Redesigning a Minibinder Against an Archaeal CoA Pyrophosphatase

The target was CoA pyrophosphatase from Candidatus Bathyarchaeota archaeon, and the binder was a small helical protein of 87 residues.

Target sequence: MEPLEERLAKLLSRRTRKKLTLDGYEKAAVLILLYMKNCDYYIVLTKRTETVESHKGQISLPGGRFMDEDKTLEYTALRECFEEVGINPADVRILGMLDDDKTLTSNYIVTPIIGFIPYTPRFKKNSLEVEEILELPISVLKPENFQLEVYNYKGEEYLTYTLKYGENIIWGLTGRILKNFAEILSKIKKET
Starting binder sequence: MSLKKYVKENEEEIKEAIDFVVKKDDVDPSSTNILYLIAKYLVEKTDDEDEKFSFIKLIFDDAIFPLDSLLSSIINKYIEEKLKKKK

Predicted structure:
Amino acid sequence: MEPLEERLAKLLSRRTRKKLTLDGYEKAAVLILLYMKNCDYYIVLTKRTETVESHKGQISLPGGRFMDEDKTLEYTALRECFEEVGINPADVRILGMLDDDKTLTSNYIVTPIIGFIPYTPRFKKNSLEVEEILELPISVLKPENFQLEVYNYKGEEYLTYTLKYGENIIWGLTGRILKNFAEILSKIKKET
Amino acid sequence: MSLKKYVKENEEEIKEAIDFVVKKDDVDPSSTNILYLIAKYLVEKTDDEDEKFSFIKLIFDDAIFPLDSLLSSIINKYIEEKLKKKK
């Protein structure tokens, strides 16, 4: 009867994650912040404001580019989460990381960081960047809920995933990262 | 061809794609879905492989990393024009 965050930390610690090294790419991190709400586990997503110059209204994980002052990608994710939705980095326990992914138009290598808070946080939205905070129960993060999309370019296949949640579509990088997280959650569930 | 160059040279085709997606799918043009649906439509309708890949890259990216602001600007501007005419 070990809680999910302990099982997740153990799985992530013994797993070898995919790391990317690509010339000309910058580093970035995003945060999968797991927390308790109504006796369930949730994660937080953001819906970007219409004043963002690209991907207006796209649903994404908190995150951003690595800065030398951050020292670590874990702190990048925590700093960005604080700036976007007001979560104090000191309250977050880091459970581990998922596989690196990359963007295709902006040349970032993005490392997903998994964090945990043992209570229901009070979010403080940064209205300049965030139109809406979305709280997603992890029960919707099942591999079968994601739609695979395959694209071909010059003999290479490009795979991505989408998740429909209410009237929203979670797509792009966030869609792929959450698909990978759903696979991890599914693996933990089967081990019990 | 870069997405920026394609958008500048093919603004009318983009407007037609917007009209088609909004009408066919009954999509609120201000919704989070519009850019994704337009990109998918353009992948299907574009014959040139490099132009098609510009739209594929849009489908793969995230709002955190703004690089396609020209397309979003054209979409928003055109939708605003359509809404003003219907008021």

Every structure, contact and gain or loss described here was computed, not measured. The target's site had a greasy, aromatic middle on its strands (Tyr151, Tyr153, Tyr158, Leu159), with Glu149 at one side. Around it lay the loop from Lys102 to Ser106, the stretch from Glu167 to Arg176, and a polar edge from Lys47 to Gln58. The binder met this surface mainly with its helices 3 and 4, helped by the loops before helix 3 and after helix 4 and by part of helix 5. Each candidate below was built on the best design so far and compared with it.

1. The first candidate carried E49S + I56Y, both on helix 4. Glu49 had packed against the target's Tyr153, and Ile56 against Tyr151. With E49S + I56Y, binding was predicted to hold steady, so neither substitution was kept. Tyr56 stayed on Tyr151, added Tyr158 and Thr160, and hydrogen-bonded to the backbone of Tyr158. However, the binder's Val43 and Ile59 lost their packing on Tyr151, which may have offset the gain.

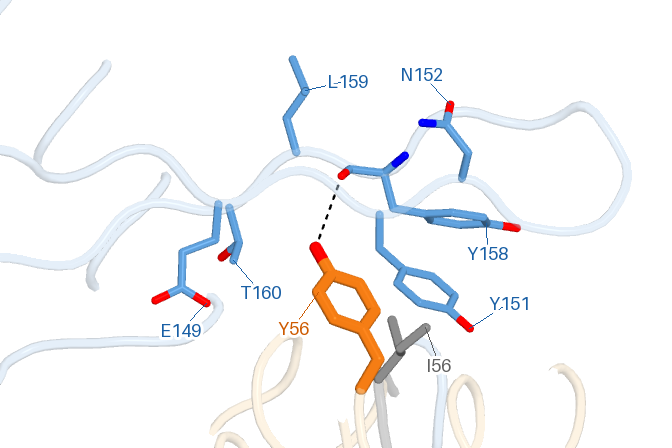
I56Y beside the target's Tyr151, Tyr158 and Thr160, with the old side chain in gray, the new one in orange and the target's residues in blue. In every panel, a dashed line is a polar contact in that particular model; the text counts only contacts that most of the models share.

2. The next candidate combined L35F + E49L + D61L + N76H. Leu35 had packed on the target's His55 and Trp171, and Glu49 on Tyr153, while Asn76 sat lightly near Lys56. Asp61, at the end of helix 4, had hydrogen-bonded to Thr105 and to the backbone of Leu104 and Thr105. The predicted hold of the binder on the target loosened sharply, and the candidate was dropped. Its modelled position was too uncertain for new contacts to be read. One plausible factor is that leucine at 61 cannot replace aspartate's hydrogen bonds, but the four substitutions were not separated.

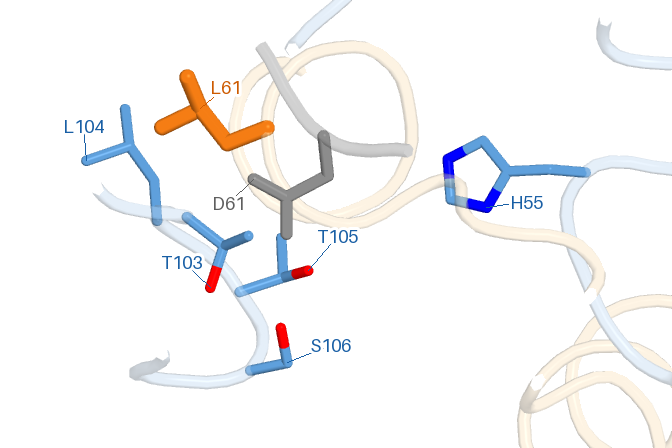
D61L, laid onto the earlier design's pose, near the target's Thr103, Leu104 and Thr105.

3. This candidate carried T32S + K57S. Thr32, in the loop before helix 3, had packed on the target's Lys47 and Gly57 and hydrogen-bonded to Asn168; Lys57 had packed on Leu104 and Thr105. The thing to know about T32S + K57S is that it was predicted to strengthen the interaction with the target, and both substitutions were carried forward. Ser32 kept the hydrogen bond but not the packing, and Ser57 kept its neighbors. Since contacts were lost overall, they do not explain the improvement.

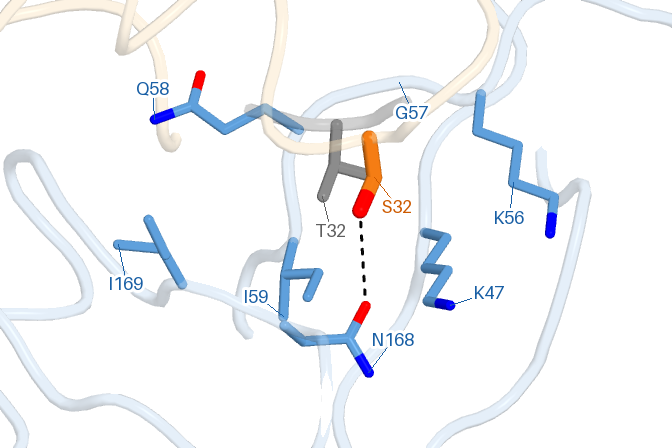
T32S near the target's Lys47, Gly57 and Asn168.

4. Here the pair was S30L + N33K. Ser30 had only brushed the target's His55 and Lys56. Asn33, on helix 3, had hydrogen-bonded to the backbone of Glu167 and Ile169 and packed on Ile169. With S30L + N33K, binding was predicted to weaken, and the best design so far stayed as it was. Lys33 still packed on Ile169 but made neither hydrogen bond, a likely part of the cost.

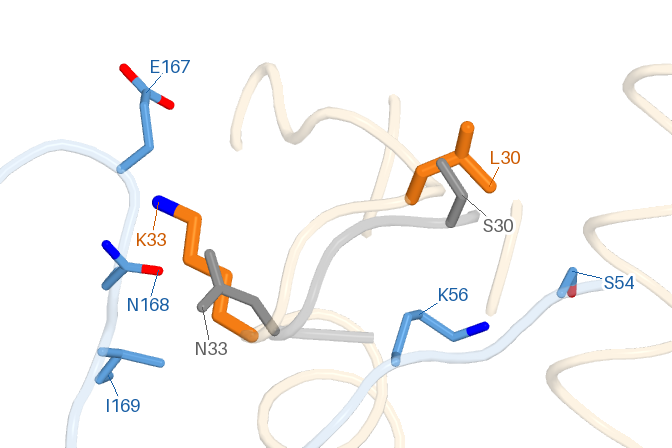
N33K and S30L near the target's Lys56, Glu167 and Ile169.

5. Four substitutions came together: S30A + F53Y + L58N + D62L. Phe53 had packed on the target's Leu104, Tyr153 and Tyr158. Ser30, Leu58 and Asp62 had made only light contacts, near His55 and Lys56, Trp171, and Gln58 respectively. The binder's predicted hold on the target became much looser, and all four were dropped. Yet Tyr53 still packed on Tyr153 and Tyr158, and gained a hydrogen bond to the backbone of Leu104. The contacts do not account for so large a loss.

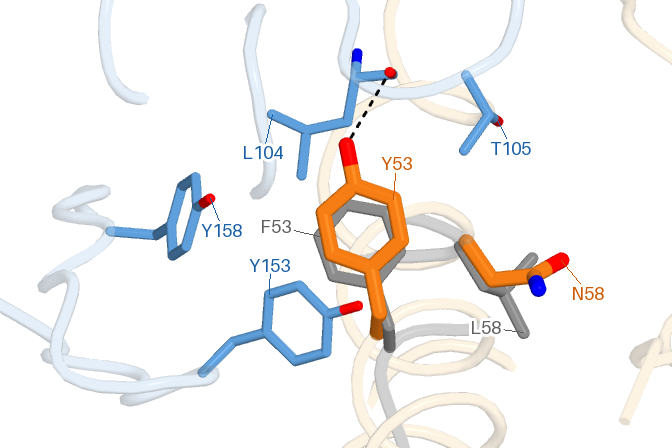
F53Y and L58N, with the target's Leu104, Thr105, Tyr153 and Tyr158.

6. The candidate with S31W + L35H put a large aromatic in the loop and a more polar ring on helix 3. Ser31 had lain close to the target's Lys56, and Leu35 had packed on His55 and Trp171. The thing to know about S31W + L35H is that it was predicted to weaken the interaction with the target; it was not kept. Trp31 packed on Ile169 and hydrogen-bonded to the backbone of Glu167, but His35 made no lasting contact. Losing leucine's nonpolar packing may have outweighed the new tryptophan contacts.

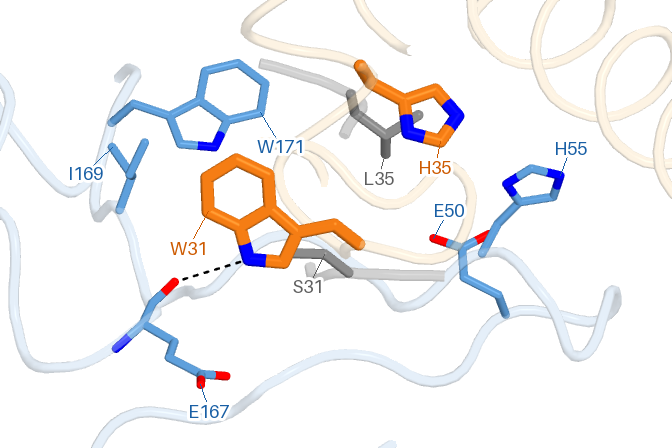
L35H and S31W near the target's His55, Glu167, Ile169 and Trp171.

7. Next came I34M + F65P. Ile34 had sat loosely by the target's His55, while Phe65, at the start of helix 5, had packed on Thr103 and Tyr108. With I34M + F65P, binding was predicted to stay level, and the best design so far was unchanged. Neither new residue made a steady contact, though the binder's Asp62 gained hydrogen bonds to Gln58 and to the backbone of Leu173. Those may have made up for the lost phenylalanine packing.

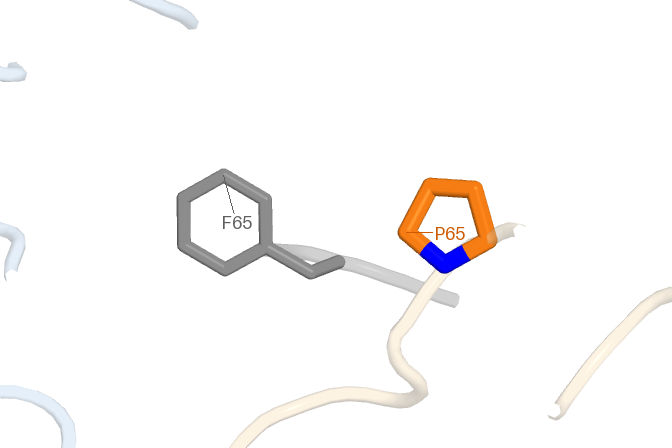
F65P, with the old binder laid onto the new pose; no target residue is close enough to be drawn.

8. This candidate paired S30F + I59V. Ser30 had made slight contact with the target's His55 and Lys56, and Ile59, on helix 4, had packed on Tyr151. The predicted hold of the binder on the target was unchanged, so neither substitution was adopted. Val59 still packed on Tyr151, and Phe30 found Ser54. Valine is only slightly smaller than isoleucine and just as nonpolar, which probably explains why that contact survived.

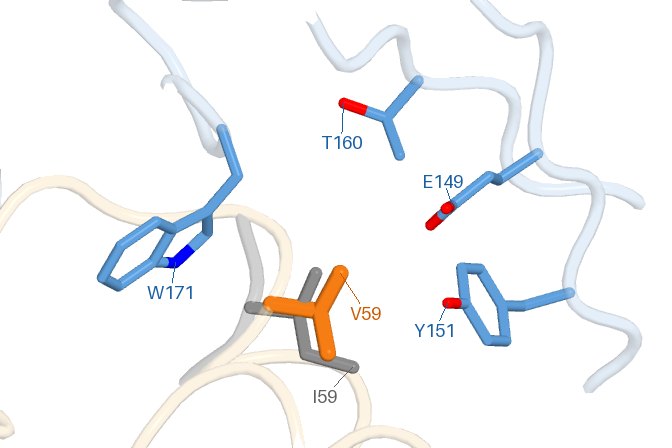
I59V near the target's Tyr151 and Trp171.

9. On helix 4, E49L + F60A were tried together. Glu49 had lightly touched the target's Tyr153 and Lys154. Phe60 had packed on Leu104, Tyr151, Tyr158, Leu159, Thr160 and Arg176. The thing to know about E49L + F60A is that it was predicted to weaken the interaction with the target severely, and it was rejected. Leu49 packed on Tyr153, but Ala60 kept only Leu104 from the old side-chain packing. Alanine is probably too small to fill the space phenylalanine had occupied.

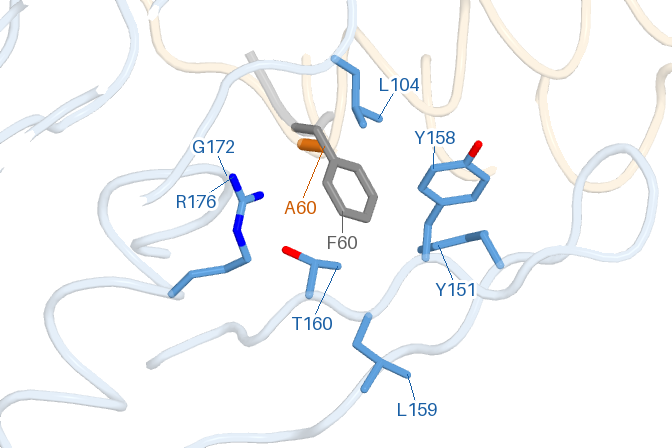
F60A, with the target's Leu104, Tyr151, Tyr158, Leu159, Thr160 and Arg176.

10. The next set was V43I + I56L + A63L + F65E. Val43 and Ile56 had both packed on the target's Tyr151, Ala63 had made a backbone hydrogen bond to Gln58, and Phe65 had packed on Thr103 and Tyr108. With these four, binding was predicted to hold steady, and none was carried forward. Ile43 and Leu56 stayed on Tyr151, Leu56 added Tyr153, and Leu63 kept its hydrogen bond. Glu65 retained only weak contacts. Swapping one nonpolar side chain for another appears to have preserved the packing on Tyr151.

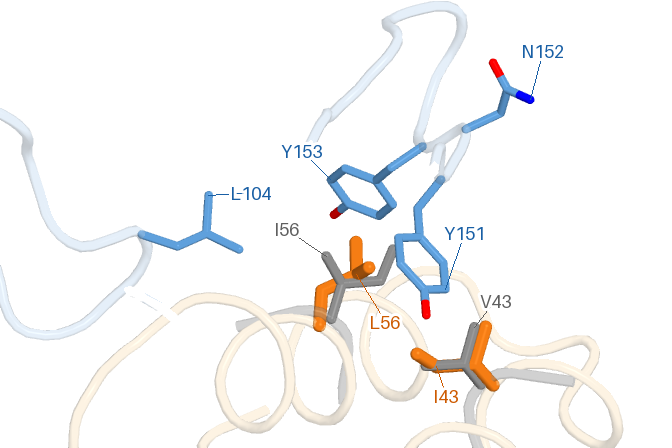
I56L and V43I near the target's Tyr151 and Tyr153.

11. S30L + S32T returned position 32 to its starting residue. Ser30 had barely reached the target's His55 and Lys56, while Ser32 had hydrogen-bonded to Asn168. The binder's hold on the target was predicted to loosen, and the best design so far kept both serines. Thr32 packed on Lys56 and Gly57 but lost the hydrogen bond to Asn168, which may have contributed. Leu30 did little more than the serine had.

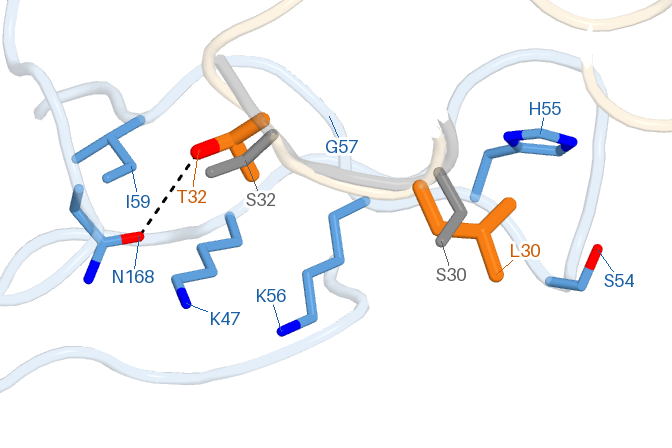
S32T and S30L near the target's Lys56, Gly57 and Asn168.

12. This candidate changed the turn after helix 4 and the start of helix 5 with D62G + P66E. Asp62 had lain near the target's Gln58, and Pro66 had touched nothing steadily. The thing to know about D62G + P66E is that it was predicted to strengthen the interaction with the target, and both became part of the best design so far. Glu66 formed a salt bridge with the target's Arg65, an attraction of opposite charges that may have helped. Gly62 sat close to Gln58, Trp171, Gly172 and Leu173.

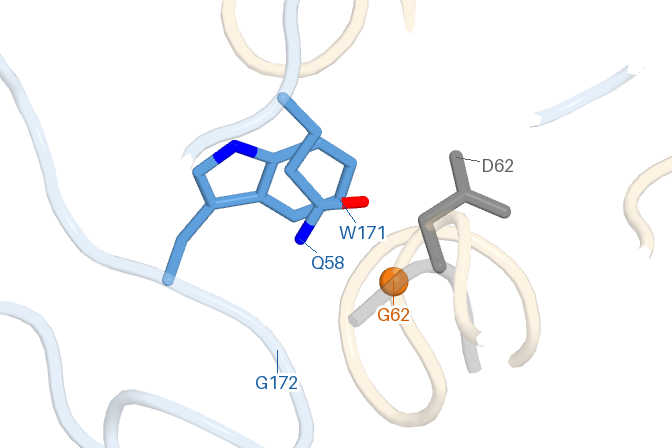
D62G near the target's Gln58, Trp171 and Gly172.

13. K5E + I64P followed. Lys5, on helix 1, had no steady contact with the target, and Ile64, in the loop after helix 4, had packed on Leu173. With K5E + I64P, binding was predicted to improve, and both were carried forward. Pro64 still packed on Leu173, and its backbone hydrogen-bonded to Arg48. Glu5 remained clear of the target, so its share, if any, is not visible in the contacts.

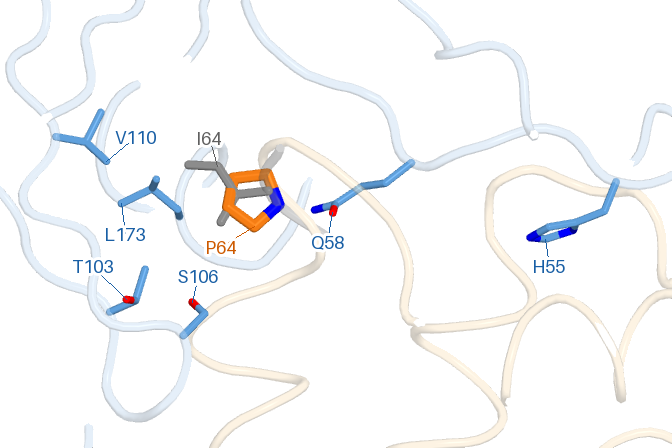
I64P near the target's Leu173 and neighboring residues.

14. The candidate P29E + S30I + F65M + S72I touched both loop and helix 5. Pro29 had sat near the target's His55, Ser30 had shared a backbone hydrogen bond with Lys56, and Ser72 had lain near Glu50 and His55. Phe65 had packed widely, on Ala28, Val30, Gly63, Gly64, Tyr108 and Val110. The predicted hold on the target loosened greatly, and all four were discarded. Ile30 and Met65 made no steady contact, and Glu29 came close to Glu167, where like charges would repel. The separate costs cannot be told apart.

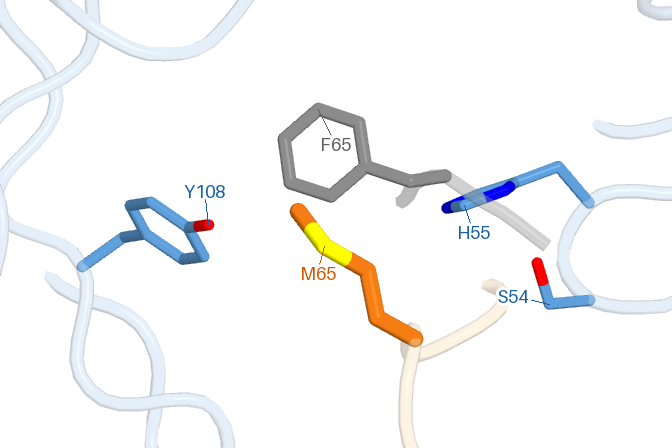
F65M, with the old binder laid onto the new pose, and the target's Ser54, His55 and Tyr108.

15. Next were S54L + S57K + F60M + F65L, with S57K restoring the starting lysine. Ser54 had touched nothing steadily, and Ser57 had packed on the target's Leu104 and Thr105. Phe60 had packed on Leu104, Tyr158, Leu159, Thr160 and Arg176, and Phe65 on the wide patch just described. The thing to know about this set is that it was predicted to strengthen the interaction with the target, and all four were carried forward. Met60 kept every packing partner except Arg176, perhaps because it is also long and nonpolar. Leu65 lost nearly all its contacts, while the binder's Asp68 gained a salt bridge with Arg48.

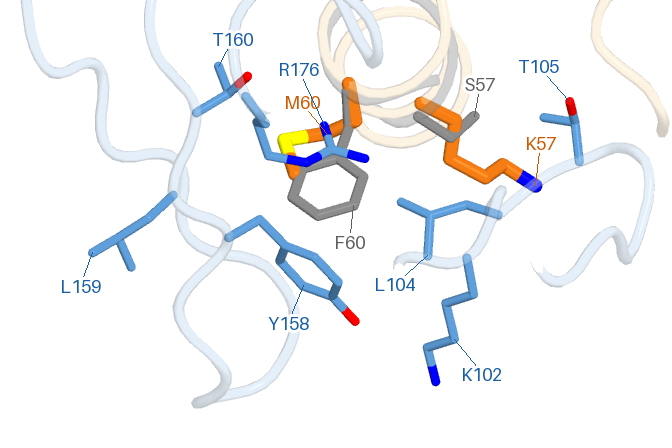
F60M and S57K near the target's Leu104, Tyr158, Leu159 and Thr160.

16. L35D + M60F tested an acidic residue on helix 3 and phenylalanine again at position 60. Leu35 had packed on the target's Gln58 and Trp171, and Met60 on Leu104, Tyr158, Leu159 and Thr160. With L35D + M60F, binding was predicted to hold steady, and leucine and methionine stayed. Phe60 kept those partners and regained Arg176; Asp35 still packed on Trp171. Both residues at 60 are large and nonpolar, which fits their similar packing.

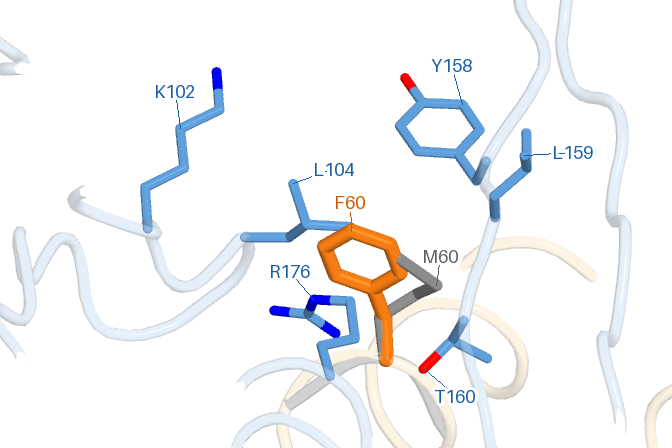
M60F near the target's Leu104, Tyr158, Leu159, Thr160 and Arg176.

17. This candidate carried K40V + D50E + L58F + D61G. Lys40 had formed a salt bridge with the target's Glu149, and Asp50 one with Lys154 plus a hydrogen bond to Tyr153. Leu58 had packed on Trp171, and Asp61 had hydrogen-bonded to Thr105 and to the backbone of Leu104 and Thr105. The binder's hold was predicted to loosen dramatically, and the set was dropped. Glu50 and Phe58 kept their partners, but Val40 lost the salt bridge and Gly61 the hydrogen bonds. Neither replacement has a charged or polar side chain, a likely source of the loss.

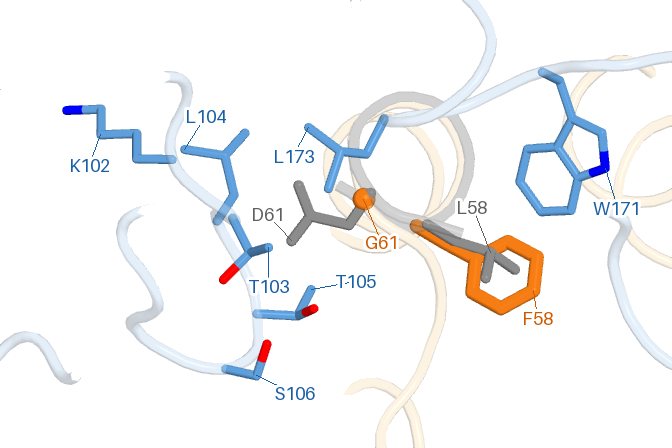
D61G and L58F near the target's Thr103, Leu104, Thr105 and Trp171.

18. The last candidate was S30D + E49K + F53N + S72T. Ser30 had lightly met the target's His55 and Lys56, Glu49 had packed on Tyr153, Phe53 on Tyr153 and Tyr158, and Ser72 had packed on and hydrogen-bonded to Glu50. The thing to know about this combination is that it was predicted to weaken the interaction with the target, so it was not kept. Asp30 gained a salt bridge with Lys56, but Lys49 made no steady contact and Asn53 lost Tyr158. Asparagine's smaller, polar side chain may suit this aromatic patch poorly.

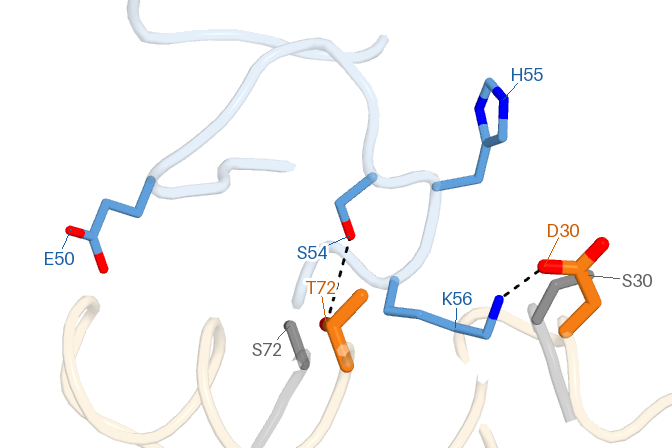
S72T and S30D near the target's Glu50, Ser54, His55 and Lys56.

The overall best was therefore the design from candidate 15, predicted to bind far better than the start. It differed by K5E + T32S + S54L + F60M + D62G + I64P + F65L + P66E.

Final binder sequence: MSLKEYVKENEEEIKEAIDFVVKKDDVDPSSSNILYLIAKYLVEKTDDEDEKFLFIKLIMDGAPLELDSLLSSIINKYIEEKLKKKK

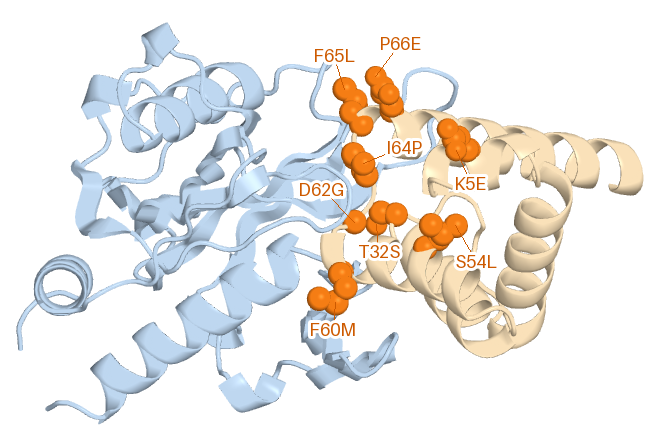
The whole final complex, with the target in pale blue, the binder in pale orange and the side chains that differ from the start as orange spheres.

What this target wants from a binder, as far as the predictions favor anything, is a nonpolar center with well-placed polar contacts around it. Position 60 favored a large nonpolar side chain, phenylalanine or methionine, over alanine. Positions 43, 56 and 59 accepted several nonpolar residues against Tyr151, and 56 also took tyrosine. Phenylalanine at 53 was the safest choice seen, although both alternatives arrived in groups.

Around that center, the predictions favor keeping Asp61 for the loop at Leu104 and Thr105, Asn33 for the backbone of Glu167 and Ile169, and Lys40 opposite Glu149. Each was replaced only alongside other substitutions, so the evidence is suggestive. Serine at 32 looked preferable to threonine, with the same doubt. Position 35 gave no simple rule: aspartate was tolerated beside M60F, while histidine and phenylalanine appeared in weaker candidates. Position 65 was permissive, though methionine appeared in a poor group.

The patterns to avoid are a small residue at 60, loss of the aspartate at 61, and an acidic residue at 29 near Glu167, this last seen only once and in company.